# Reshaping an antibody Fv against profilin

The surface of profilin covered by this antibody brought together the N-terminus, the first helix, a tryptophan on a nearby strand and the C-terminal tyrosine.

Profilin: MSWQAYVDTSLVATGHIDKGAIVSAAGDSAWATSADFQLKPEEMKAISSIVSENKAAIDKAFAEGLYIGGERYVLTRVEGRSLYARAGRLGVAVAKTTQAIVVGHHGEAQVAGNATSTVEALADYLIGQGY

Starting Fv: VH: QVQLVQSGAEVKKPGSSVKVSCKASGYFYPGDAISWVRQAPGQGLEWIGGIFYFSELTNYNAKFQGRVTITVDKSTTTAYMELSSLRSEDTAVYFCAREGGYEYQGAMDVWGQGTTVTVSS VL: DIQMTQSPSSLSASVGDRVTITCKASQSVYSYLAWYQQKPGKAPKFLIYAASSRASGVPDRFSGSGSGTDFTLTISSLQPEDFATYFCQQSVTLRDTFGQGTKLEIK

In silico complex, binder last:
Amino acid sequence: MSWQAYVDTSLVATGHIDKGAIVSAAGDSAWATSADFQLKPEEMKAISSIVSENKAAIDKAFAEGLYIGGERYVLTRVEGRSLYARAGRLGVAVAKTTQAIVVGHHGEAQVAGNATSTVEALADYLIGQGY
Amino acid sequence: QVQLVQSGAEVKKPGSSVKVSCKASGYFYPGDAISWVRQAPGQGLEWIGGIFYFSELTNYNAKFQGRVTITVDKSTTTAYMELSSLRSEDTAVYFCAREGGYEYQGAMDVWGQGTTVTVSS
Amino acid sequence: DIQMTQSPSSLSASVGDRVTITCKASQSVYSYLAWYQQKPGKAPKFLIYAASSRASGVPDRFSGSGSGTDFTLTISSLQPEDFATYFCQQSVTLRDTFGQGTKLEIK
């Protein structure tokens, strides 16, 4: 059993995500990450608050941006347990499950819609397994 | 080098519970887990469940969901598996094993010596 | 859950033989496949991880191959100590599963 297997196979191996992570639903620890994709504690907390529908966190992120690996992304969409943020042609898709948060980054050669669908599909699968 | 040392053999009556311990000597890395695997006489290996050492998140085989509990005590580096409502079909050797998360892709690289649990009337 | 099916369930072979054991997954496990050797009365022994990587101390005559759904363990020249039961295991999900085992007996 491996949280890292989901990052490697269900996110990165699809070709739609270049770097991924799975963090606790509370945003307090990373359970799996791609190499060179290290989320800071404050970044995981911000993500957790937004996908837990905390209005103040959502408003702050729309106003000030969302930081991922120390880089600023513009929050463009929040839909319940999910968000998308963009920095030029780069993007980050996030979806919360019962116990976890799935984070997928995409590069310039990748497409936001495919990245978002990949992240949502993994989140739905984990929910169906009780995670 | 990690070693896993399990508690001794148990003889139990139907309807009771058993708690098997698995003491680790060595380091765990992020993503490492302890799995529990049993083997009934003359049968293959059956995965019961496991626990990620640091997050303490558990996963169970659906067959055992509701009557198995897996825990860790980080202060003693010991994992526990408790199986309740025992039946004669639960007679088996119970193994703990470390899953090497990132390095071994979840392969069970270290095994305990096994604990024989006999359930008889 | 992912079903792991081994073939054959048992086989007889002589010392020096080349032996092939297969493991088939009901869906892709990518390279998240391990092989174990077990002798009677003993714990399983770690042989292969990541489909093809030998564990430390495992002799070169053991090799693993495959990816996705179809995997093979090969023993190139069978030795007396290789008579055992062999199991495959997938770890690509949060719920591990084992193959049913392949018993390798001396002819």
């Amino acid at each position: 059993m491996s949280w890292q297997a989901y990052v490697d196979t269900s996110l990165v191996a699809t070709g739609h995500i270049d770097k991924g992570a799975i963090v606790s639903a509370a945003g307090d620890s990373a359970w799996a990450t791609s190499a060179d994709f290290q989320l800071k504690p404050e970044e995981m907390k911000a993500i957790s608050s937004i996908v837990s529908e905390n209005k103040a966190a959502i408003d702050k992120a729309f106003a000030e941006g969302l930081y991922i690996g120390g880089e600023r992304y513009v929050l463009t969409r929040v839909e319940g347990r999910s968000l998308y943020a963009r920095a030029g042609r780069l993007g980050v898709a996030v979806a919360k499950t019962t116990q976890a948060i799935v984070v997928g980054h995409h590069g310039e050669a990748q497409v936001a819609g495919n990245a978002t669908s990949t992240v949502e599909a993994l989140a739905d699968y984990l929910i169906g397994q009780g995670y | 080098q990690v070693q896993l040392v399990q508690s001794g053999a148990e003889v139990k009556k139907p309807g009771s519970s058993v708690k098997v311990s698995c003491k680790a000597s060595g380091y765990f890395y992020p993503g490492d887990a302890i799995s529990w695997v049993r083997q009934a006489p003359g049968q293959g290996l059956e995965w019961i469940g496991g626990i990620f050492y640091f997050s303490e998140l558990t996963n169970y085989n659906a067959k055992f969901q509701g009557r198995v509990t897996i825990t860790v005590d980080k202060s003693t580096t010991t994992a526990y598996m408790e199986l309740s409502s025992l039946r004669s079909e639960d007679t088996a050797v119970y193994f703990c094993a470390r899953e090497g998360g990132y390095e071994y892709q979840g392969a069970m690289d270290v095994w305990g010596q096994g604990t024989t649990v006999t359930v008889s009337s | 859950d992912i079903q792991m099916t081994q073939s054959p369930s048992s086989l007889s072979a002589s010392v020096g033989d080349r032996v092939t054991i297969t493991c088939k997954a009901s869906q892709s496990v990518y390279s998240y496949l391990a092989w174990y050797q077990q002798k009677p009365g003993k714990a399983p022994k770690f042989l292969i991880y990541a489909a093809s990587s030998r564990a430390s101390g495992v002799p070169d005559r053991f090799s693993g191959s495959g990816s996705g759904t179809d995997f093979t363990l090969t023993i190139s020249s069978l030795q007396p100590e290789d008579f055992a039961t062999y199991f495959c295991q997938q770890s690509v999900t949060l719920r591990d599963t084992f193959g049913q085992g392949t018993k390798l007996e001396i002819k």

All structures and binding effects were computed, and none was measured. Antibody residues carry HC (heavy chain) or LC (light chain), numbered sequentially along each chain; residues without a prefix are profilin's. Each mutant was made from, and compared with, the best design so far, called the template.

## HC F52P, HC G101N and LC L94I

HC F52 lay against M1 and W3, while HC G101 had no stable contact. LC L94 touched M1, W3, Y6 and Y131, and its backbone hydrogen-bonded to Y6. The calculation strongly disfavored this mutant. No reliable binding mode emerged, perhaps because two hydrophobic contacts with profilin's N-terminus were reshaped together.

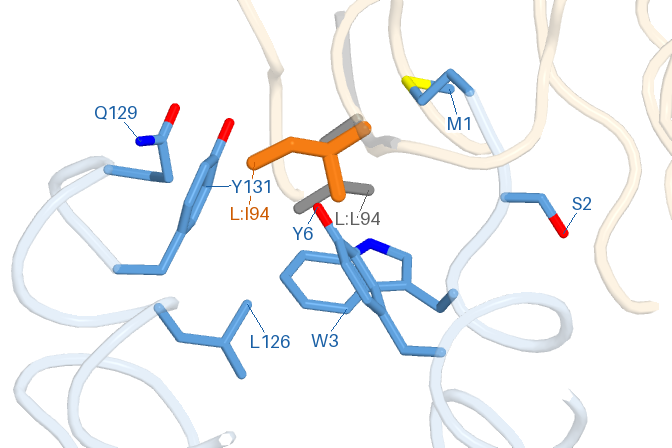
LC L94I (old side chain gray, new orange) among profilin residues (blue) including M1, W3, Y6 and Y131. Dashes in these pictures mark polar contacts in a single prediction; the text follows the consensus of the predictions, so the two can differ.

## HC P30E and LC L94M

HC P30, in CDR-H1, made no lasting contact; LC L94, in CDR-L3, occupied the cluster of M1, W3, Y6 and Y131. These changes were expected to enhance affinity greatly, and the mutant became the template. HC E30 reached W31, while LC M94 kept the cluster contacts without the backbone bond. Flexible methionine may have fitted better, though neither change was tested alone.

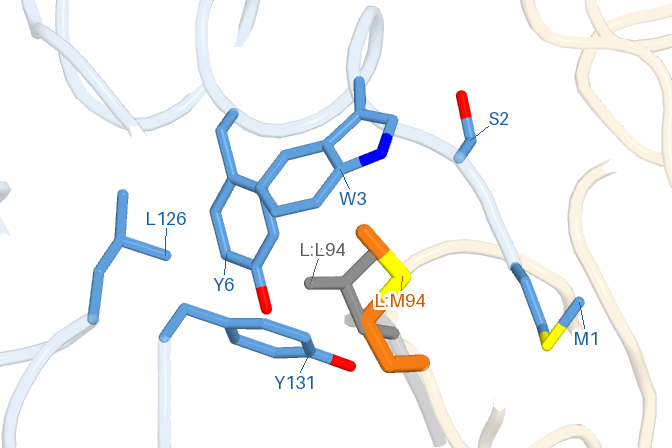
LC L94M beside M1, W3, Y6 and Y131.

## HC T58Y

HC T58, in CDR-H2, had no consistent partner on profilin. Tyrosine was favored by the calculation and carried forward. Its backbone hydrogen-bonded to Y131, and LC Y32 gained a bond to the Q4 backbone, although HC N59 left M1. The benefit probably came indirectly, through a shift in the loop or binding orientation.

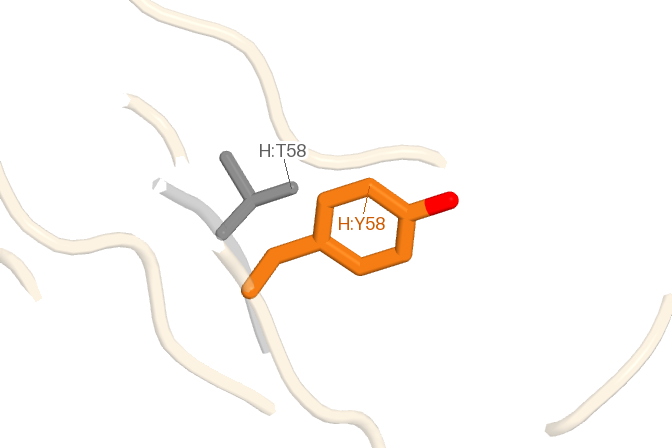
HC T58Y, with no profilin residue near enough to be drawn.

## HC L57E, LC Y32L and LC M94S

HC L57 touched W3, W31, Q99 and Y131, and LC M94 filled the cluster. LC Y32 contacted S2 and A5, hydrogen-bonding to D8 and the Q4 and A5 backbones. A large reduction in affinity was expected. The complex could not be modelled reliably, plausibly because two hydrophobic side chains became polar and tyrosine's hydroxyl disappeared.

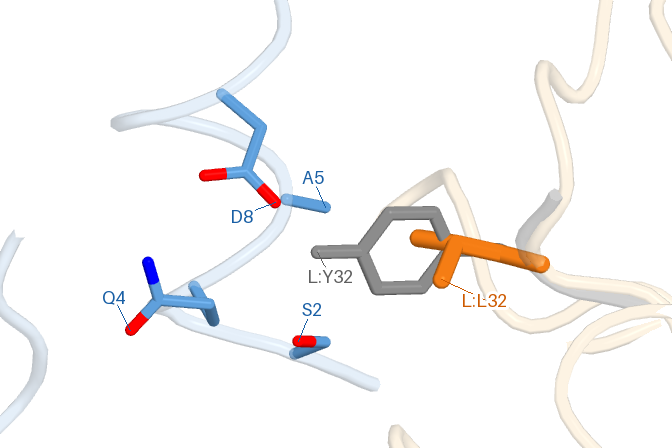
LC Y32L overlaid on the template's pose, near S2, Q4, A5 and D8.

## HC F52E and LC V92M

HC F52 rested on M1 and W3, whereas LC V92 only grazed A5 and T9. The pair was heavily disfavored, and no dependable placement was found. Burying glutamate against nonpolar groups was a likely cost, since a charge is hard to strip of water.

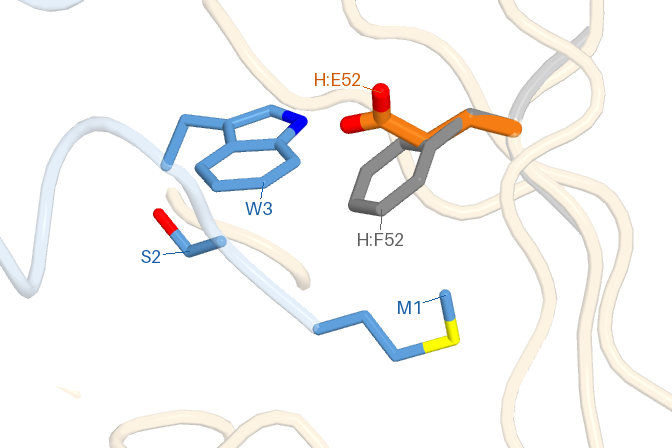
HC F52E superimposed on the template's pose, beside M1, S2 and W3.

## HC F52E and LC Y30T

HC F52 covered M1 and W3, and LC Y30 leaned on T9 in the helix. This combination was expected to reduce affinity sharply. Its binding geometry was also uncertain, casting suspicion on the shared glutamate without isolating it.

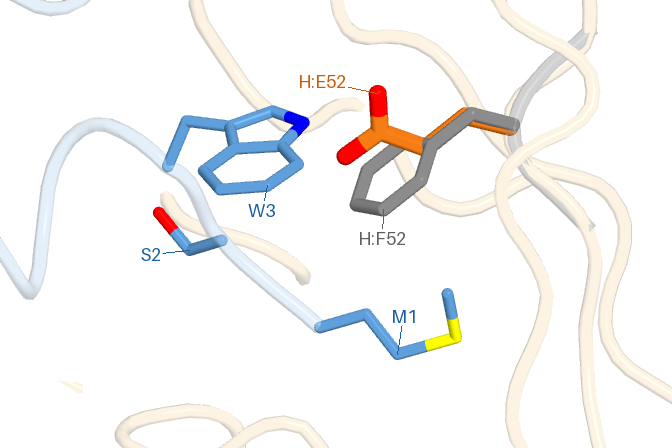
HC F52E placed on the template's pose, near M1, S2 and W3.

## HC Y58F and LC M94L

HC Y58 bonded to Y131 through its backbone, and LC M94 contacted M1, W3, Y6 and Y131. The calculation disfavored the mutant by a wide margin. HC F58 kept its bond, but LC Y32 lost its bond to Q4. LC L94 regained the backbone bond to Y6 while losing M1 and W3, suggesting that broad packing mattered more than that bond.

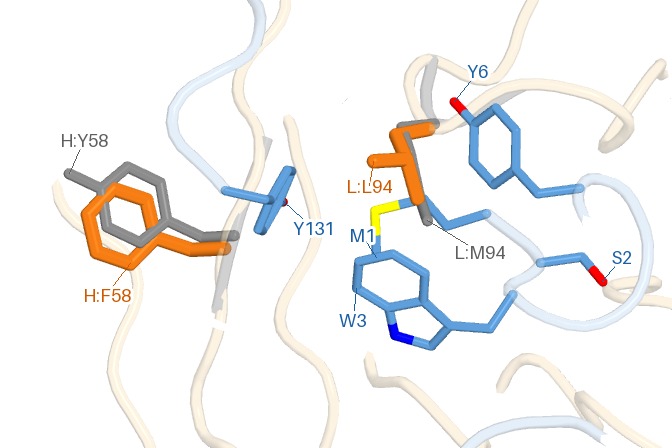
LC M94L and HC Y58F with M1, W3, Y6 and Y131.

## LC Y30N

LC Y30, in CDR-L1, lay against T9. Predicted affinity was essentially unchanged with asparagine, and the template was retained. The smaller residue still touched T9, so the aromatic ring appeared dispensable here.

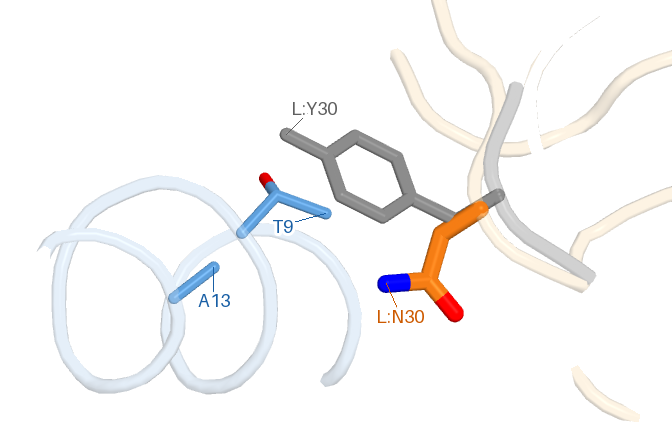
LC Y30N beside T9 and A13.

## LC Y30L, LC Y32K and LC M94I

LC Y30 touched T9, LC Y32 engaged S2, Q4, A5 and D8, and LC M94 sat in the cluster. Together the changes were expected to reduce affinity greatly. No trustworthy complex resulted. Lysine may have replaced the flat ring poorly, and isoleucine, branched near the backbone, may have fitted the cluster awkwardly.

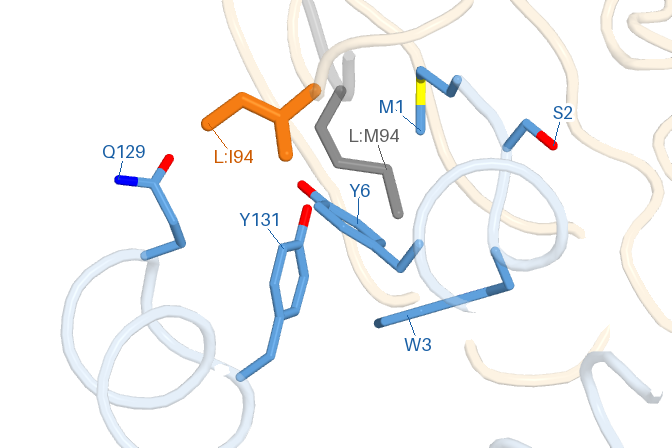
LC M94I overlaid on the template's pose, among M1, W3, Y6 and Y131.

## HC F52V, LC M94W and LC D96W

All three original residues met M1: HC F52 and LC M94 by packing, and LC D96 by a hydrogen bond to its backbone. The mutant was strongly disfavored, with no convincing binding mode. Two tryptophans probably crowded the N-terminus, while a ring and a carboxylate that had held it were removed.

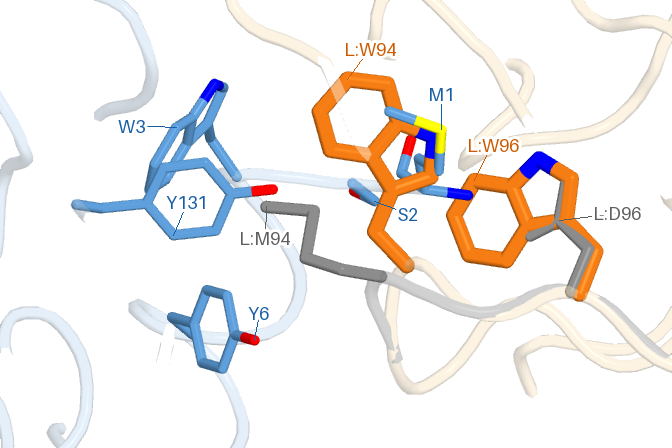
LC M94W and LC D96W on the template's pose, around M1, W3, Y6 and Y131.

## HC E30M, HC Y58H and HC N59D

HC E30 touched W31, while HC N59 and the HC Y58 backbone hydrogen-bonded to Y131. Expected affinity fell steeply. HC M30 and HC D59 preserved their contacts, but HC H58 merely brushed Y131. LC Y32 lost its bonds to the Q4 and A5 backbones. These losses may have outweighed new packing elsewhere on M1 and T9.

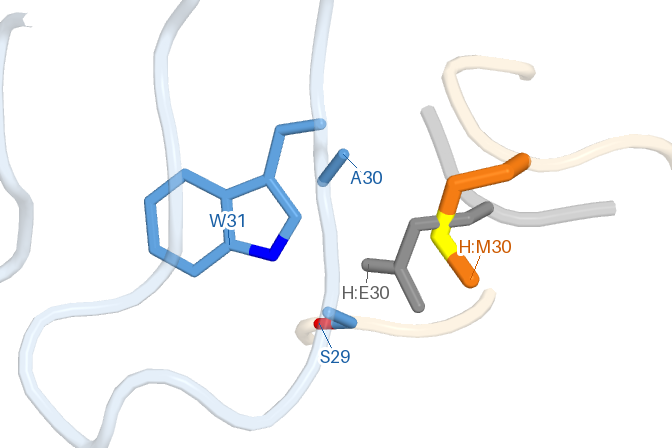
HC E30M near S29, A30 and W31.

## HC E99S, HC Y102R and HC G106A

In CDR-H3, HC E99 hydrogen-bonded to the M1 backbone, HC Y102 had no stable contact, and HC G106 skimmed M1. The calculation favored this mutant, which became the template. HC R102 bonded to the A30 backbone and HC E30 to S29, while HC S99 and HC A106 made only light N-terminal contact. The new bonds may have offset those lost at M1, Q4 and A5, although no single change could be credited.

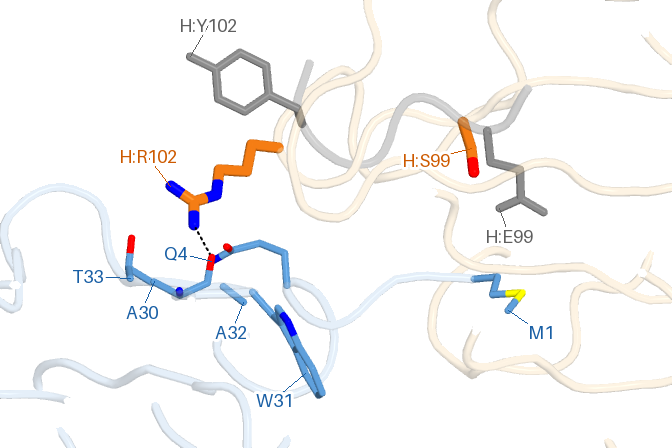
HC Y102R and HC E99S with M1, Q4, A30 and W31.

## HC E30T, LC T93S and LC M94L

HC E30 engaged S29 and W31, LC T93 grazed M1, S2 and Y6, and LC M94 now touched S2 as well as the cluster. The changes were expected to reduce affinity substantially. HC T30 only brushed A30, LC L94 lost S2 and W3, and HC N59 lost its Y131 bond. LC S93 kept the same light contacts, making the other changes likelier causes.

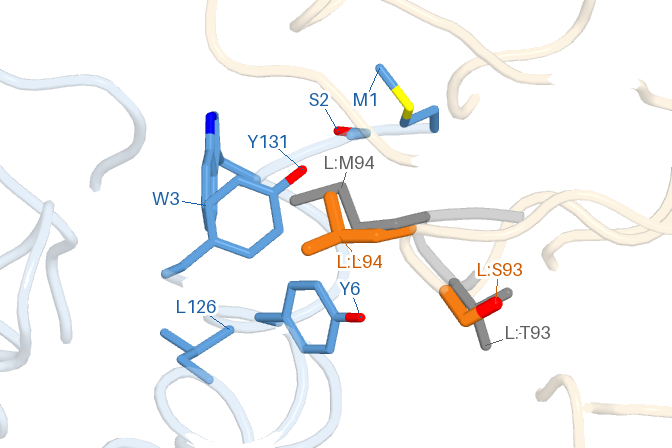
LC M94L and LC T93S beside M1, S2, W3, Y6 and Y131.

## HC S55F, HC R102I and LC M94L

HC S55 touched W31, HC R102 bonded to the A30 backbone, and LC M94 occupied the cluster. This set was strongly disfavored by the calculation. HC F55 and LC L94 retained the packing, but HC I102 touched Q4 instead of A30, and HC E30 lost S29 and W31. Releasing this loop region probably cost more than added contacts at profilin's termini returned.

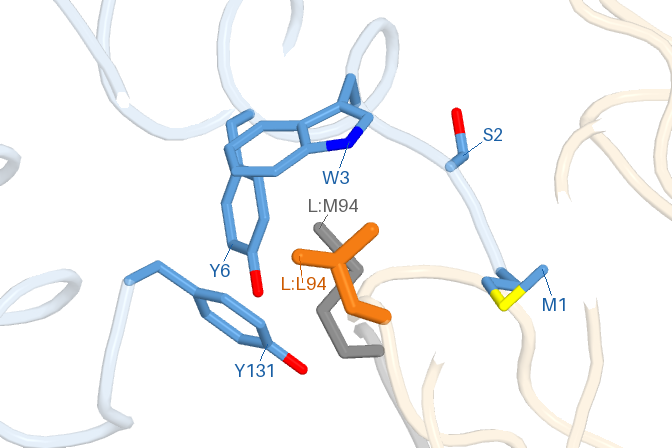
LC M94L among M1, S2, W3, Y6 and Y131.

## HC F52P and LC Y30Q

HC F52 covered M1, S2 and W3, and LC Y30 touched T9 and A13. Much lower affinity was predicted. HC P52 kept only M1 and LC Q30 only T9. Despite new bonds to S2 and T33, the S29 bond and some Y131 contacts disappeared. Since asparagine had been tolerated in place of LC Y30, proline was the likelier cause.

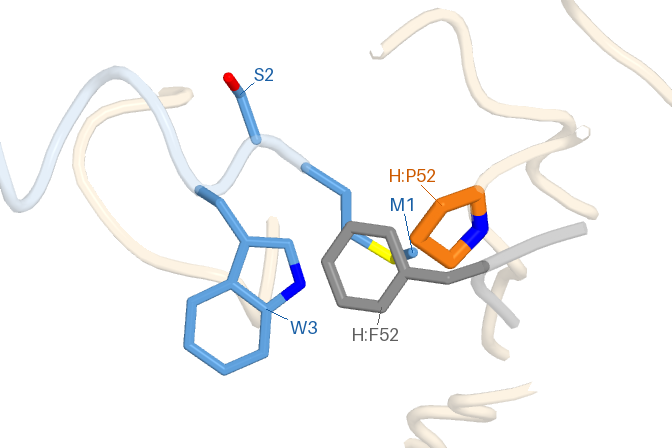
HC F52P beside M1, S2 and W3.

## The resulting design

The best design combined HC P30E, HC T58Y, HC E99S, HC Y102R, HC G106A and LC L94M. The calculation favored it greatly over the starting Fv and modelled its interface with confidence.

Final Fv: VH: QVQLVQSGAEVKKPGSSVKVSCKASGYFYEGDAISWVRQAPGQGLEWIGGIFYFSELYNYNAKFQGRVTITVDKSTTTAYMELSSLRSEDTAVYFCARSGGREYQAAMDVWGQGTTVTVSS VL: DIQMTQSPSSLSASVGDRVTITCKASQSVYSYLAWYQQKPGKAPKFLIYAASSRASGVPDRFSGSGSGTDFTLTISSLQPEDFATYFCQQSVTMRDTFGQGTKLEIK

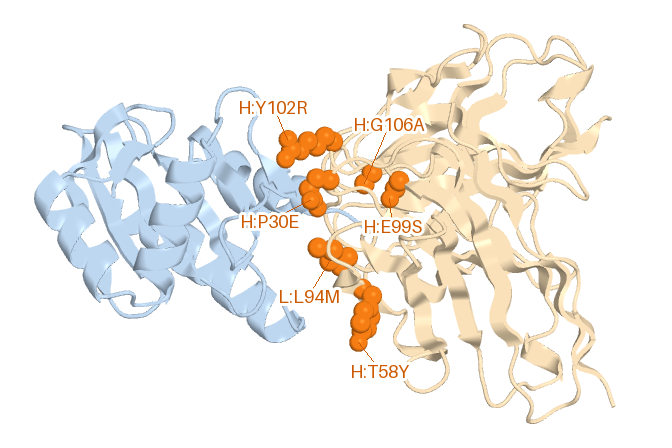
The final complex, with profilin pale blue, the Fv pale orange and changed side chains as orange spheres.

## What profilin asked of a binder

The predictions favored a hydrophobic center: flexible LC M94 against M1, W3, Y6 and Y131, aromatic HC F52 over the N-terminus, and aliphatic HC L57 against W31 and Y131. Around it they favored hydrogen-bonding partners: LC Y32 for D8, LC D96 for the M1 backbone, HC E30 for S29, HC R102 for the A30 backbone, and HC N59 and the HC Y58 backbone for Y131. LC position 30 accepted a smaller polar residue.

The calculation disfavored every mutant that replaced HC F52, LC Y32 or LC M94, though those changes always came with others. On that evidence, the things to avoid were added charge or excess bulk in the hydrophobic center, loss of its aromatic ring, and loss of the polar contacts to S29, A30 and Y131.